Student: The target is beta-L-arabinobiosidase (hypBA2) from Bifidobacterium longum subsp. longum: TNVDSASKSTTNVAKDADVTGTTYAEKDTNYPAKNAVDGKTVMESFWGTKGSENKTDTLNIKFKDGKQKIDDIRLYFYQSSSSQTISGYAEPANYKLEYQKDDGTWAPIADQVRTPNYAGANYNRIQFTPVETTTIRVTFTPQAGMAVGVKEIEAYNT

The starting antibody Fv is: VH: QVQLVQSGAEVKKPGASVKVSCKAFGYTFTGHYLHWVRQAPGQGLEWVGWINPNSGGTNYAQKFQGRVTMTRDTSISTAYMELSRLRSDDTAVYYCARVRWGYDAFDIWGQGTMVTVSS VL: DIQMTQSPSSVSASVGDRVTIACRASQSISSYLNWYQQRPGKAPQLLIYAASSLQSGVPSRFSGSGSGTDFTLTINSLQPEDFATYYCQQSYYTPWTFGGGTKLEIK

In silico complex, binder last:
Amino acid sequence: TNVDSASKSTTNVAKDADVTGTTYAEKDTNYPAKNAVDGKTVMESFWGTKGSENKTDTLNIKFKDGKQKIDDIRLYFYQSSSSQTISGYAEPANYKLEYQKDDGTWAPIADQVRTPNYAGANYNRIQFTPVETTTIRVTFTPQAGMAVGVKEIEAYNT
Amino acid sequence: QVQLVQSGAEVKKPGASVKVSCKAFGYTFTGHYLHWVRQAPGQGLEWVGWINPNSGGTNYAQKFQGRVTMTRDTSISTAYMELSRLRSDDTAVYYCARVRWGYDAFDIWGQGTMVTVSS
Amino acid sequence: DIQMTQSPSSVSASVGDRVTIACRASQSISSYLNWYQQRPGKAPQLLIYAASSLQSGVPSRFSGSGSGTDFTLTINSLQPEDFATYYCQQSYYTPWTFGGGTKLEIK
């Protein structure tokens, strides 16, 4: 399998990733985890956590092309102020970014610069010291009484 | 130099409220969450909650829900923690602390504010 | 809530000794385990973050290890300034929780 792409700075390596490790997907709904990696940032294409009894939920992203070098993650949240009437979703109160090491254990992504520096905008760019990994995961703490919707997660080598 | 400077010691009676301030120096105040942690005399550390100084959003430990309010004034780079309906077991040193992104560790602590609740 | 069990609660040791402090989480916290040193009358100070990474300015005689539920702080060749109380702390799940502390005393 191909480990790298020659044009990494322009290639979203999270697109069409294996998301089966994700901790929750809203059953019987249009909001499965695959919506977060389908390349669409439109309001109706999101992974939704409504109905989850977990205190946090984790979106798991295993890259389809194996090990990748990344330094830039972009998150697009379903916003509570959207023109959609889907109630119960809001940006997360917090999110944690981790990568899987070669020995299978997880480590926090180091030296993050978040733009913006809070969760709550529809576009969040996180730049960091490059890691080489097959898998990233993002763990979300929801706002009280709300669920989290993720329209897209993208990963780049910039 | 990066530092957090807290307001001075307080003595309160049961049933009163206390408001502790925490002023940030040397970094962009809205760029990091601020947390509050307390320590009763001779005891360990207990997390009270956080505030996002940019949005004002908060998260409180359940035992303080309904009694604690965290606010901030971004124009003076200052966070506040108010604890109401005080009781004697609220006697503690209250610390504000800054979180390091990515690892969620308290990399900068204020000097602490002693709050004594006695009748 | 995640319970953090820290052992021992106290230890007496001499300058030059090696000391090991254990911390156990009631469920997996990945590597979101931090260690703090607190001297009497002072605020805590960060020693180790992400289970094993040294904070800037912390001497190399301090080291951390572990992941998941079991974590260890090791202090090699104790110095007089190391006699303090040490706390572990998890930051993976709210409420963030601390171990009960380990008081390191001079023998």

Tutor: Every structure and outcome here is a computed prediction, with no experiment to confirm it.

Student: Numbering sequentially along each chain, the first step is VH Gly57Asp with VL Trp96Tyr. Which way does affinity shift?

Tutor: Sharply downward, in the prediction. Neither original residue holds a steady contact with the target, and the variant cannot be placed with confidence, so contacts offer no explanation. The starting design remains our reference, the best so far.

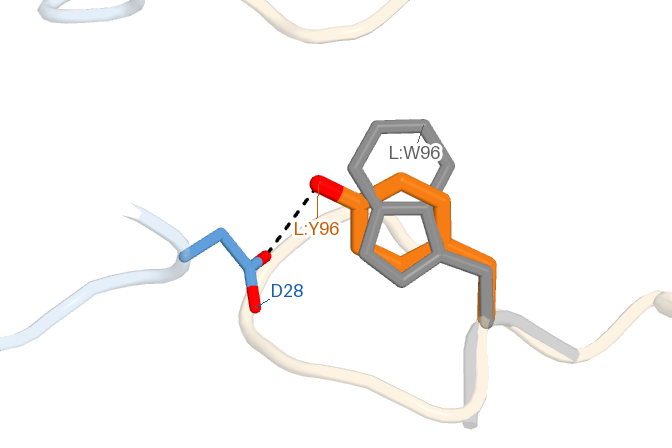
VL Trp96Tyr near target Asp28, with the old binder overlaid on the new pose, the old side chain gray, the new orange and the target blue. These views use one predicted model apiece and draw its polar contacts as dashes; the text follows the consensus of the predictions, so the two can differ.

Student: Do VH Gly57Asn and VL Gln27Glu, Ser53Arg, Tyr92Trp and Thr94Tyr together leave affinity intact?

Tutor: Predicted affinity actually rises, and this becomes the reference. VL Trp92 keeps tyrosine's packing against target Lys96 and also reaches Thr139, plausibly through its larger ring system. VL 94 trades a faint contact with target Lys55 for one with Asn94, VL Arg53 grazes target Ala110, and the other two changes make no steady contact. Target Lys55 loses its salt bridge to VL Asp1 but gains packing from VL Tyr93. No single change can take the credit.

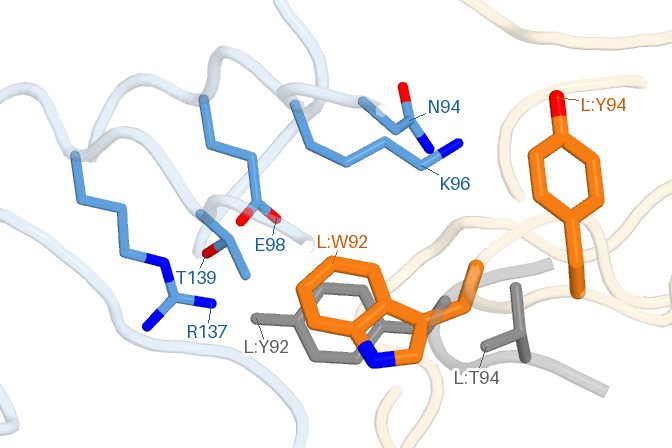
VL Tyr92Trp and Thr94Tyr with target Asn94, Lys96, Glu98, Arg137 and Thr139.

Student: How do VH Asn57Asp and Arg100Pro affect complex formation?

Tutor: They are predicted to leave it about the same, so the reference stands. Neither position steadily engages the target before or after, which may be why the altered charges are tolerated. VH Asn54 gains a hydrogen bond to target Asn117, without evident benefit.

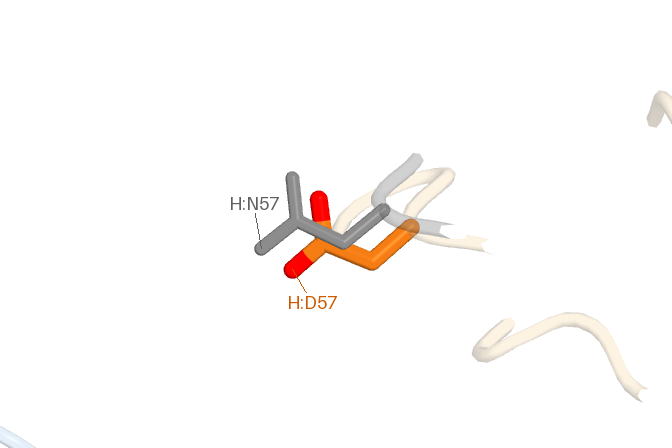
VH Asn57Asp, with no target residue close enough to draw.

Student: What is the verdict on VH Trp101Tyr and Gly102Ala with VL Tyr93Thr?

Tutor: Favourable; modelled binding goes up, and all three enter the reference. In CDR-H3, VH Tyr101 lies against target Arg114 and Asn117, as tryptophan does. Where glycine only brushes the surface, VH Ala102 packs against target Gln112 and Arg114. VH Tyr103 gains hydrogen bonds to the target backbone at Ile109 and Gln112, and the VH Gly31 backbone bonds to target Asn117. VL Thr93 gives up packing at target Lys55 and only skims Thr56. Alanine's methyl may fill a gap and steady the loop, though its effect is not isolated.

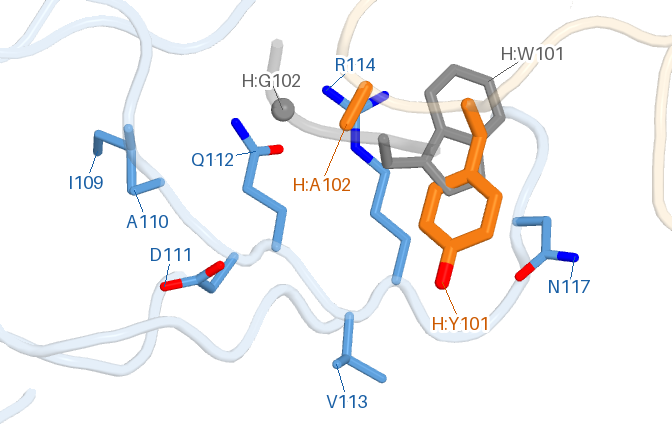
VH Trp101Tyr and Gly102Ala with target Ile109 through Arg114 and Asn117.

Student: Would a VH Asp104Glu variant lose its grip?

Tutor: No, its expected grip is much the same, and the reference keeps aspartate. The longer side chain exchanges a salt bridge with target Lys96 for packing against Asn94. The VL Trp92 backbone gains a bond to that lysine, while bonds to target Gln112 and Lys55 disappear. The salt bridge seems dispensable.

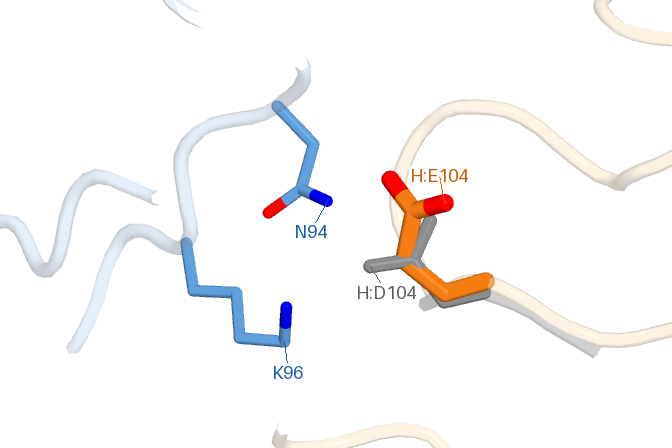
VH Asp104Glu with target Asn94 and Lys96.

Student: Which way do VH His32Tyr and Arg100Trp move affinity?

Tutor: Probably downward, though the prediction is uncertain, and neither is kept. VH Tyr32, in CDR-H1, meets target Asn117 more fully than histidine, while VH 100 still has no steady contact. VH Tyr101 shifts from target Arg114 to Tyr118, and bonds to target Gln112 and Lys55 are lost. A disturbed CDR-H3 might outweigh the added contacts.

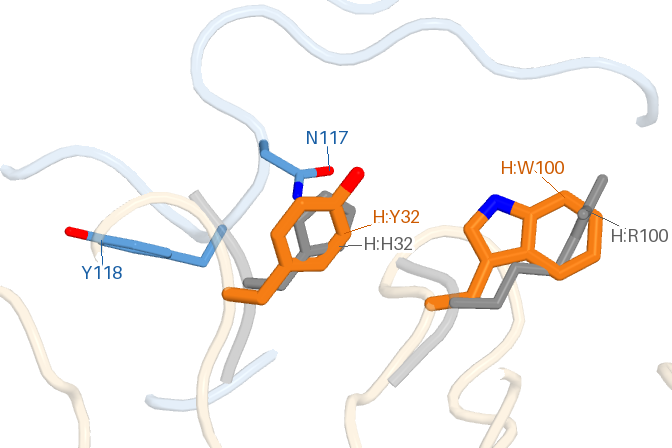
VH His32Tyr and Arg100Trp with target Asn117 and Tyr118.

Student: Does VH His32Tyr with Tyr33Phe leave affinity intact?

Tutor: Yes, computed affinity holds, and the reference is unchanged. Lacking the hydroxyl, VH Phe33 loses the hydrogen bond to the target's Ala93 backbone and rests against Tyr118. VH Tyr32 touches the target only lightly. VH Thr30 and Asn52 gain bonds to target Tyr118, which may compensate.

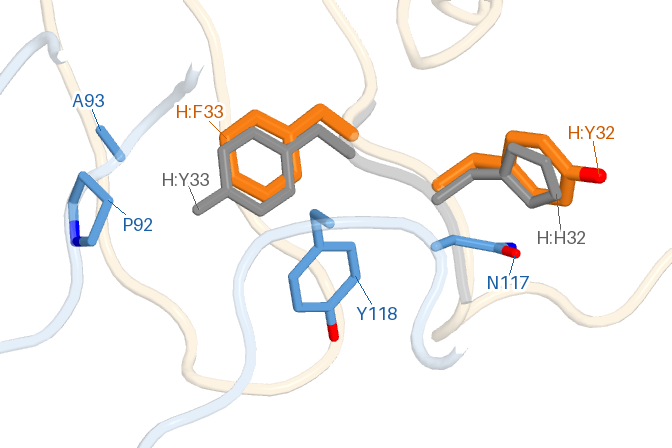
VH Tyr33Phe and His32Tyr with target Pro92, Ala93, Asn117 and Tyr118.

Student: What does VH Arg100Trp alone do to complex formation?

Tutor: The prediction leaves it essentially unaffected, so arginine stays. Neither side chain has a steady target partner. Next door, VH Tyr101 moves its packing from target Arg114 to Tyr118 but gains a backbone bond to that arginine. Bonds to target Asn117 and Ile109 go, and the exchanges appear to balance.

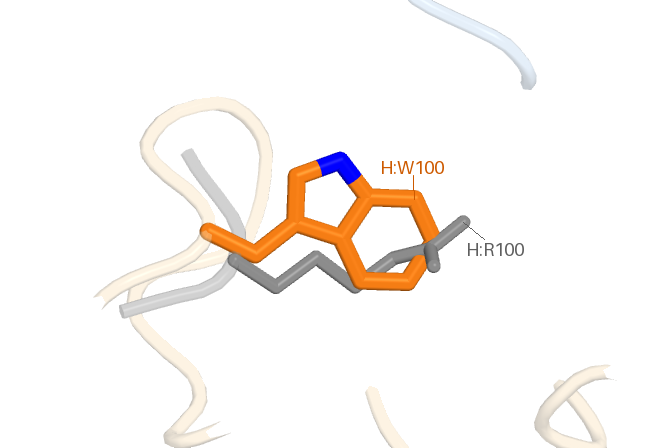
VH Arg100Trp, with no target residue within drawing range.

Student: What is your verdict on VH His32Tyr with VL Trp96Tyr?

Tutor: Mildly favourable; predicted binding rises slightly, giving a new reference. VH 32 still just grazes target Asn117. VL Tyr96, in CDR-L3, lightly touches target Asn94 and Lys96, where tryptophan has no steady contact. That lysine loses its salt bridge to VH Asp104 and gains a bond to the VL Trp92 backbone. VL Trp96Tyr is also part of the first step's large drop, so its effect seems to depend on its surroundings.

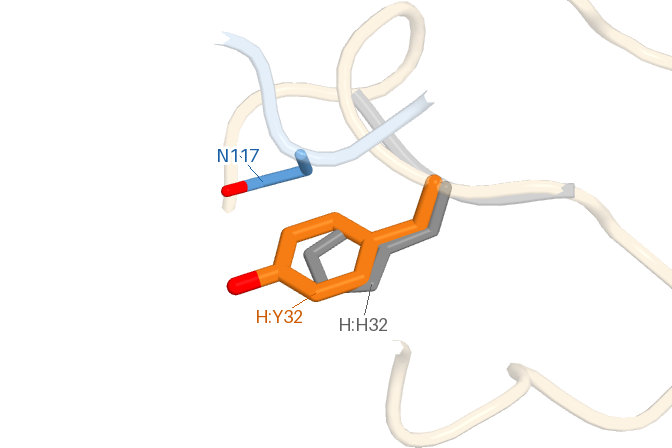
VH His32Tyr with target Asn117.

Student: Would VH Val99Ile loosen the grip?

Tutor: No, the modelled grip stays about level, and the change is not adopted. Neither residue steadily contacts the target, so the extra carbon presumably acts indirectly. VH Thr30 and Tyr32 gain bonds to target Tyr118 and Asn117 respectively, while VH Gly31, Tyr33 and Tyr101 lose contacts.

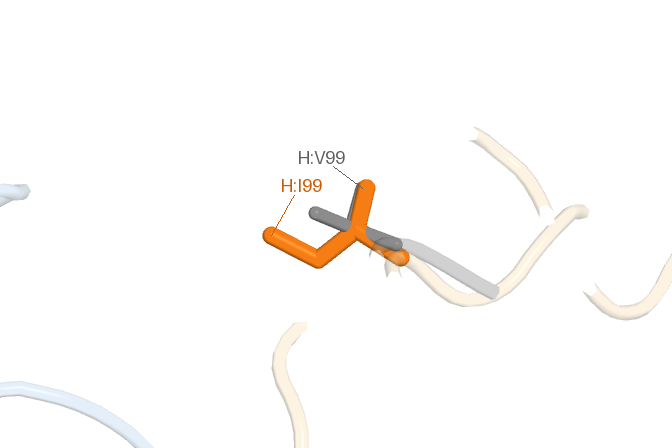
VH Val99Ile, with no target residue near enough to show.

Student: In which direction does VH Tyr101His shift affinity?

Tutor: Downward, by a large predicted margin, so the reference keeps tyrosine. Tyrosine packs against target Arg114 and Asn117, whereas the smaller histidine finds no steady contact. VH Tyr103 loses its bond to target Asp111, VL Tyr32 leaves target Glu98, and new bonds form to target Ala119 and Glu91. This suggests the whole binder shifts when this ring disengages.

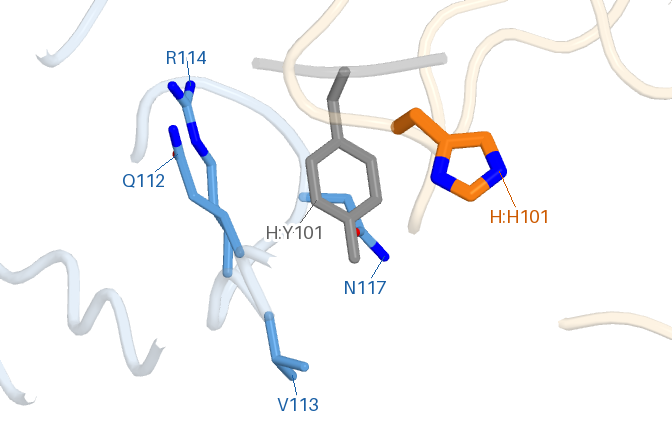
VH Tyr101His with target Gln112, Val113, Arg114 and Asn117.

Student: Does VH Arg100Trp leave this reference's affinity intact?

Tutor: Not quite; predicted affinity slips slightly, and the change is dropped. The position again has no steady contact either way, but VH Tyr103 comes off target Pro108, perhaps because the bulky ring nudges the loop.

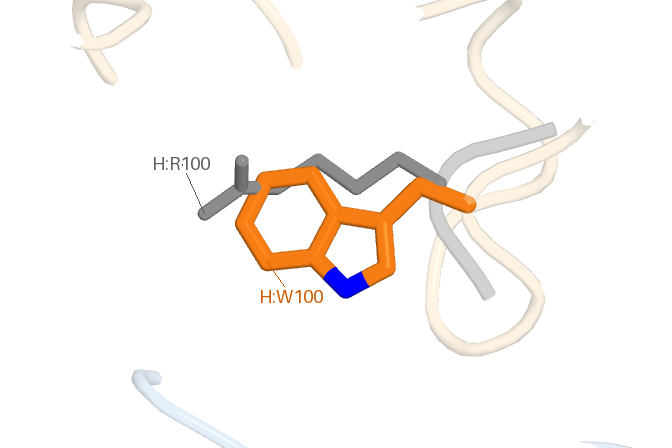
VH Arg100Trp, with no target residue close enough to appear.

Student: How do VL Trp92Tyr and Pro95Asp affect complex formation?

Tutor: It is predicted to be strongly disfavoured, so the reference stands. There, VL Trp92 packs against target Lys96 and Thr139, and VL Pro95 brushes target Lys55. The variant has no reliable placement to compare. A smaller ring and the loss of proline's rigidity could both unsettle CDR-L3, but their effects cannot be separated.

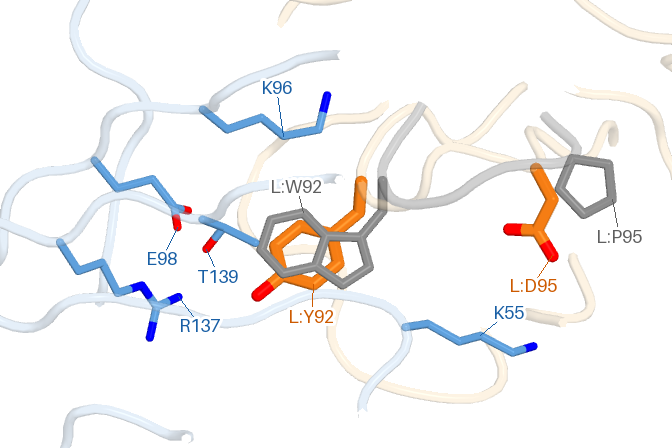
VL Trp92Tyr and Pro95Asp with target Lys55, Lys96, Glu98, Arg137 and Thr139.

Student: What verdict do VH Val99Ile and Tyr101His get together?

Tutor: Slightly favourable; computed binding edges up, and both join the reference. VH His101 packs against target Asn117 and Tyr118, replacing tyrosine's contacts with Arg114 and Asn117. The VH Thr30 backbone bonds to target Tyr118, while VH Tyr103 leaves target Pro108. Separately, isoleucine is neutral and histidine very costly, so VH Ile99, still without a steady contact, may shape the loop to seat the smaller ring.

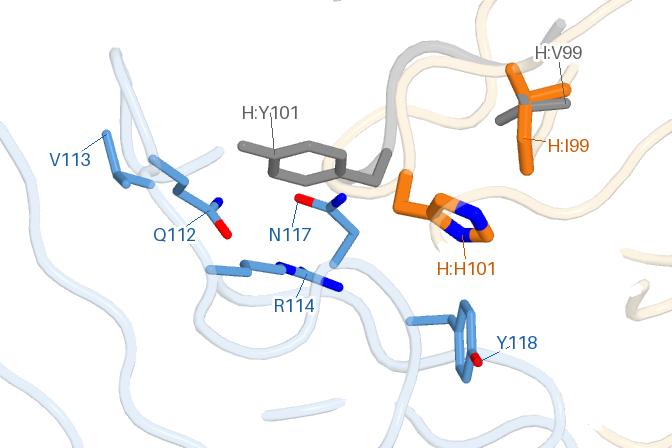
VH Tyr101His and Val99Ile with target Gln112, Val113, Arg114, Asn117 and Tyr118.

Student: Would adding VH Arg100Trp now cost any grip?

Tutor: No, the expected grip is about the same, and arginine is retained. VH 100 still holds no steady contact. The VH His101 backbone bonds to target Arg114, and VH Asp104 regains its salt bridge with target Lys96, yet these additions bring no clear gain.

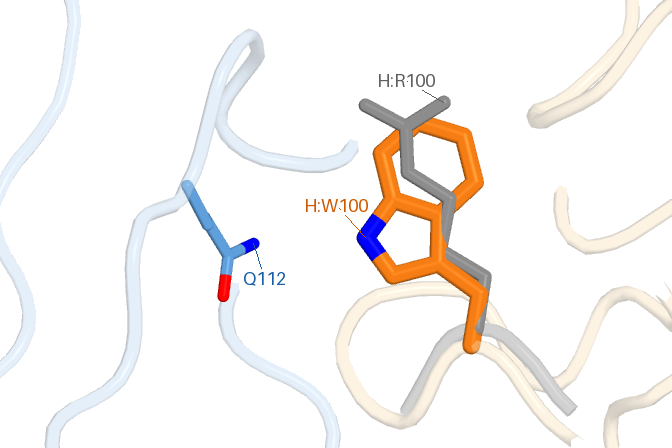
VH Arg100Trp with target Gln112.

Student: Which way does VL Ser31Val send affinity?

Tutor: Downward in the prediction, so serine stays. Both residues sit against target Pro108, but with valine, neighbouring VL Tyr32 loses its packing against target Glu98 and Pro108. VH Tyr103 also loses its bond to target Gln112. The branched side chain may crowd CDR-L1, at a cost that new CDR-H1 contacts do not repay.

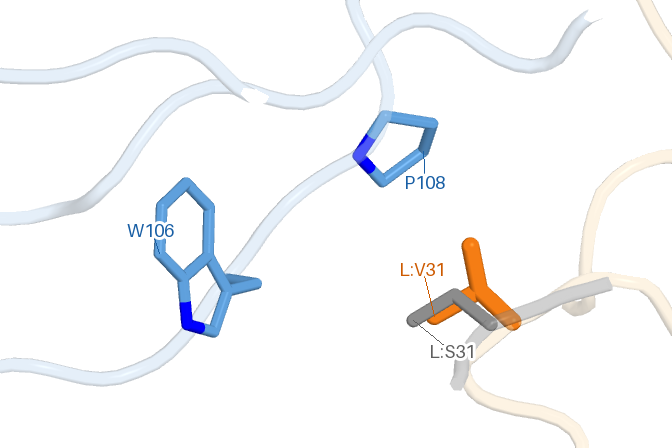
VL Ser31Val with target Trp106 and Pro108.

Student: Does VH Gly31Met leave affinity intact?

Tutor: Yes, modelled affinity is about level, and the reference is unchanged. Methionine preserves the backbone bond to target Asn117 and adds packing against Pro116. VH Thr30 loses its bond to target Tyr118, possibly cancelling the gain.

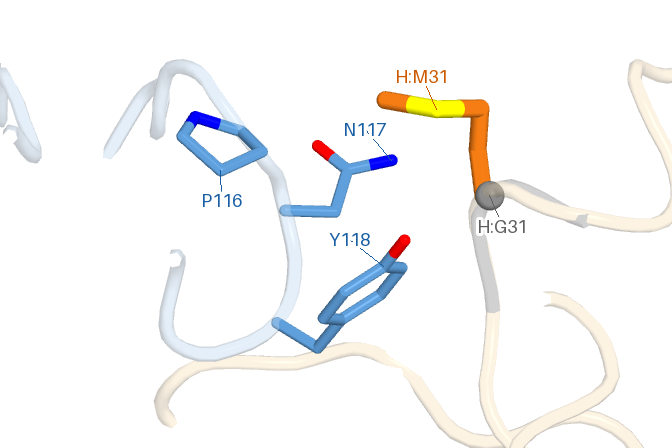
VH Gly31Met with target Pro116, Asn117 and Tyr118.

Student: Which design is best overall?

Tutor: The reference formed by adding VH Val99Ile and Tyr101His together: VH: QVQLVQSGAEVKKPGASVKVSCKAFGYTFTGYYLHWVRQAPGQGLEWVGWINPNSGNTNYAQKFQGRVTMTRDTSISTAYMELSRLRSDDTAVYYCARIRHAYDAFDIWGQGTMVTVSS VL: DIQMTQSPSSVSASVGDRVTIACRASESISSYLNWYQQRPGKAPQLLIYAASRLQSGVPSRFSGSGSGTDFTLTINSLQPEDFATYYCQQSWTYPYTFGGGTKLEIK

Relative to the start, it carries VH His32Tyr, Gly57Asn, Val99Ile, Trp101His and Gly102Ala, and VL Gln27Glu, Ser53Arg, Tyr92Trp, Tyr93Thr, Thr94Tyr and Trp96Tyr. It is predicted to bind far better, with a confidently modelled interface.

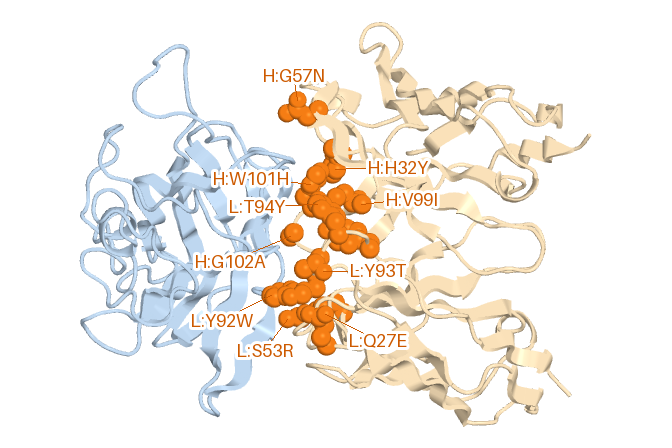
The final complex, with the target pale blue, the binder pale orange and side chains that differ from the start as orange spheres.

Student: What does this target want from a binder?

Tutor: The predictions favour aromatic rings laid against its exposed side chains, supported by hydrogen bonds involving backbone. In CDR-H3, that means a ring at VH 101 against target Asn117, a small alanine at VH 102 against target Gln112 and Arg114, and VH Tyr103 bonding to the target backbone at Ile109, Asp111 and Gln112. CDR-H1 and CDR-H2 add contacts around target Asn117 and Tyr118.

On the other side, they favour VL Trp92 and Tyr32 around target Lys96, VL Tyr94 bonding to target Lys55 and Asn94, and a small serine at VL 31 beside target Pro108. Several of these arrive in groups, so their individual worth is inferred. The VH Asp104 salt bridge and the VH Tyr33 hydroxyl appear optional.

The predictions argue against valine at VL 31, replacing VL Trp92 and Pro95 together, pairing VH Gly57Asp with VL Trp96Tyr in the starting design, and VH His101 without VH Ile99. Tryptophan at VH 100 is neutral at best. They favour choosing each contact residue together with the neighbours that position it.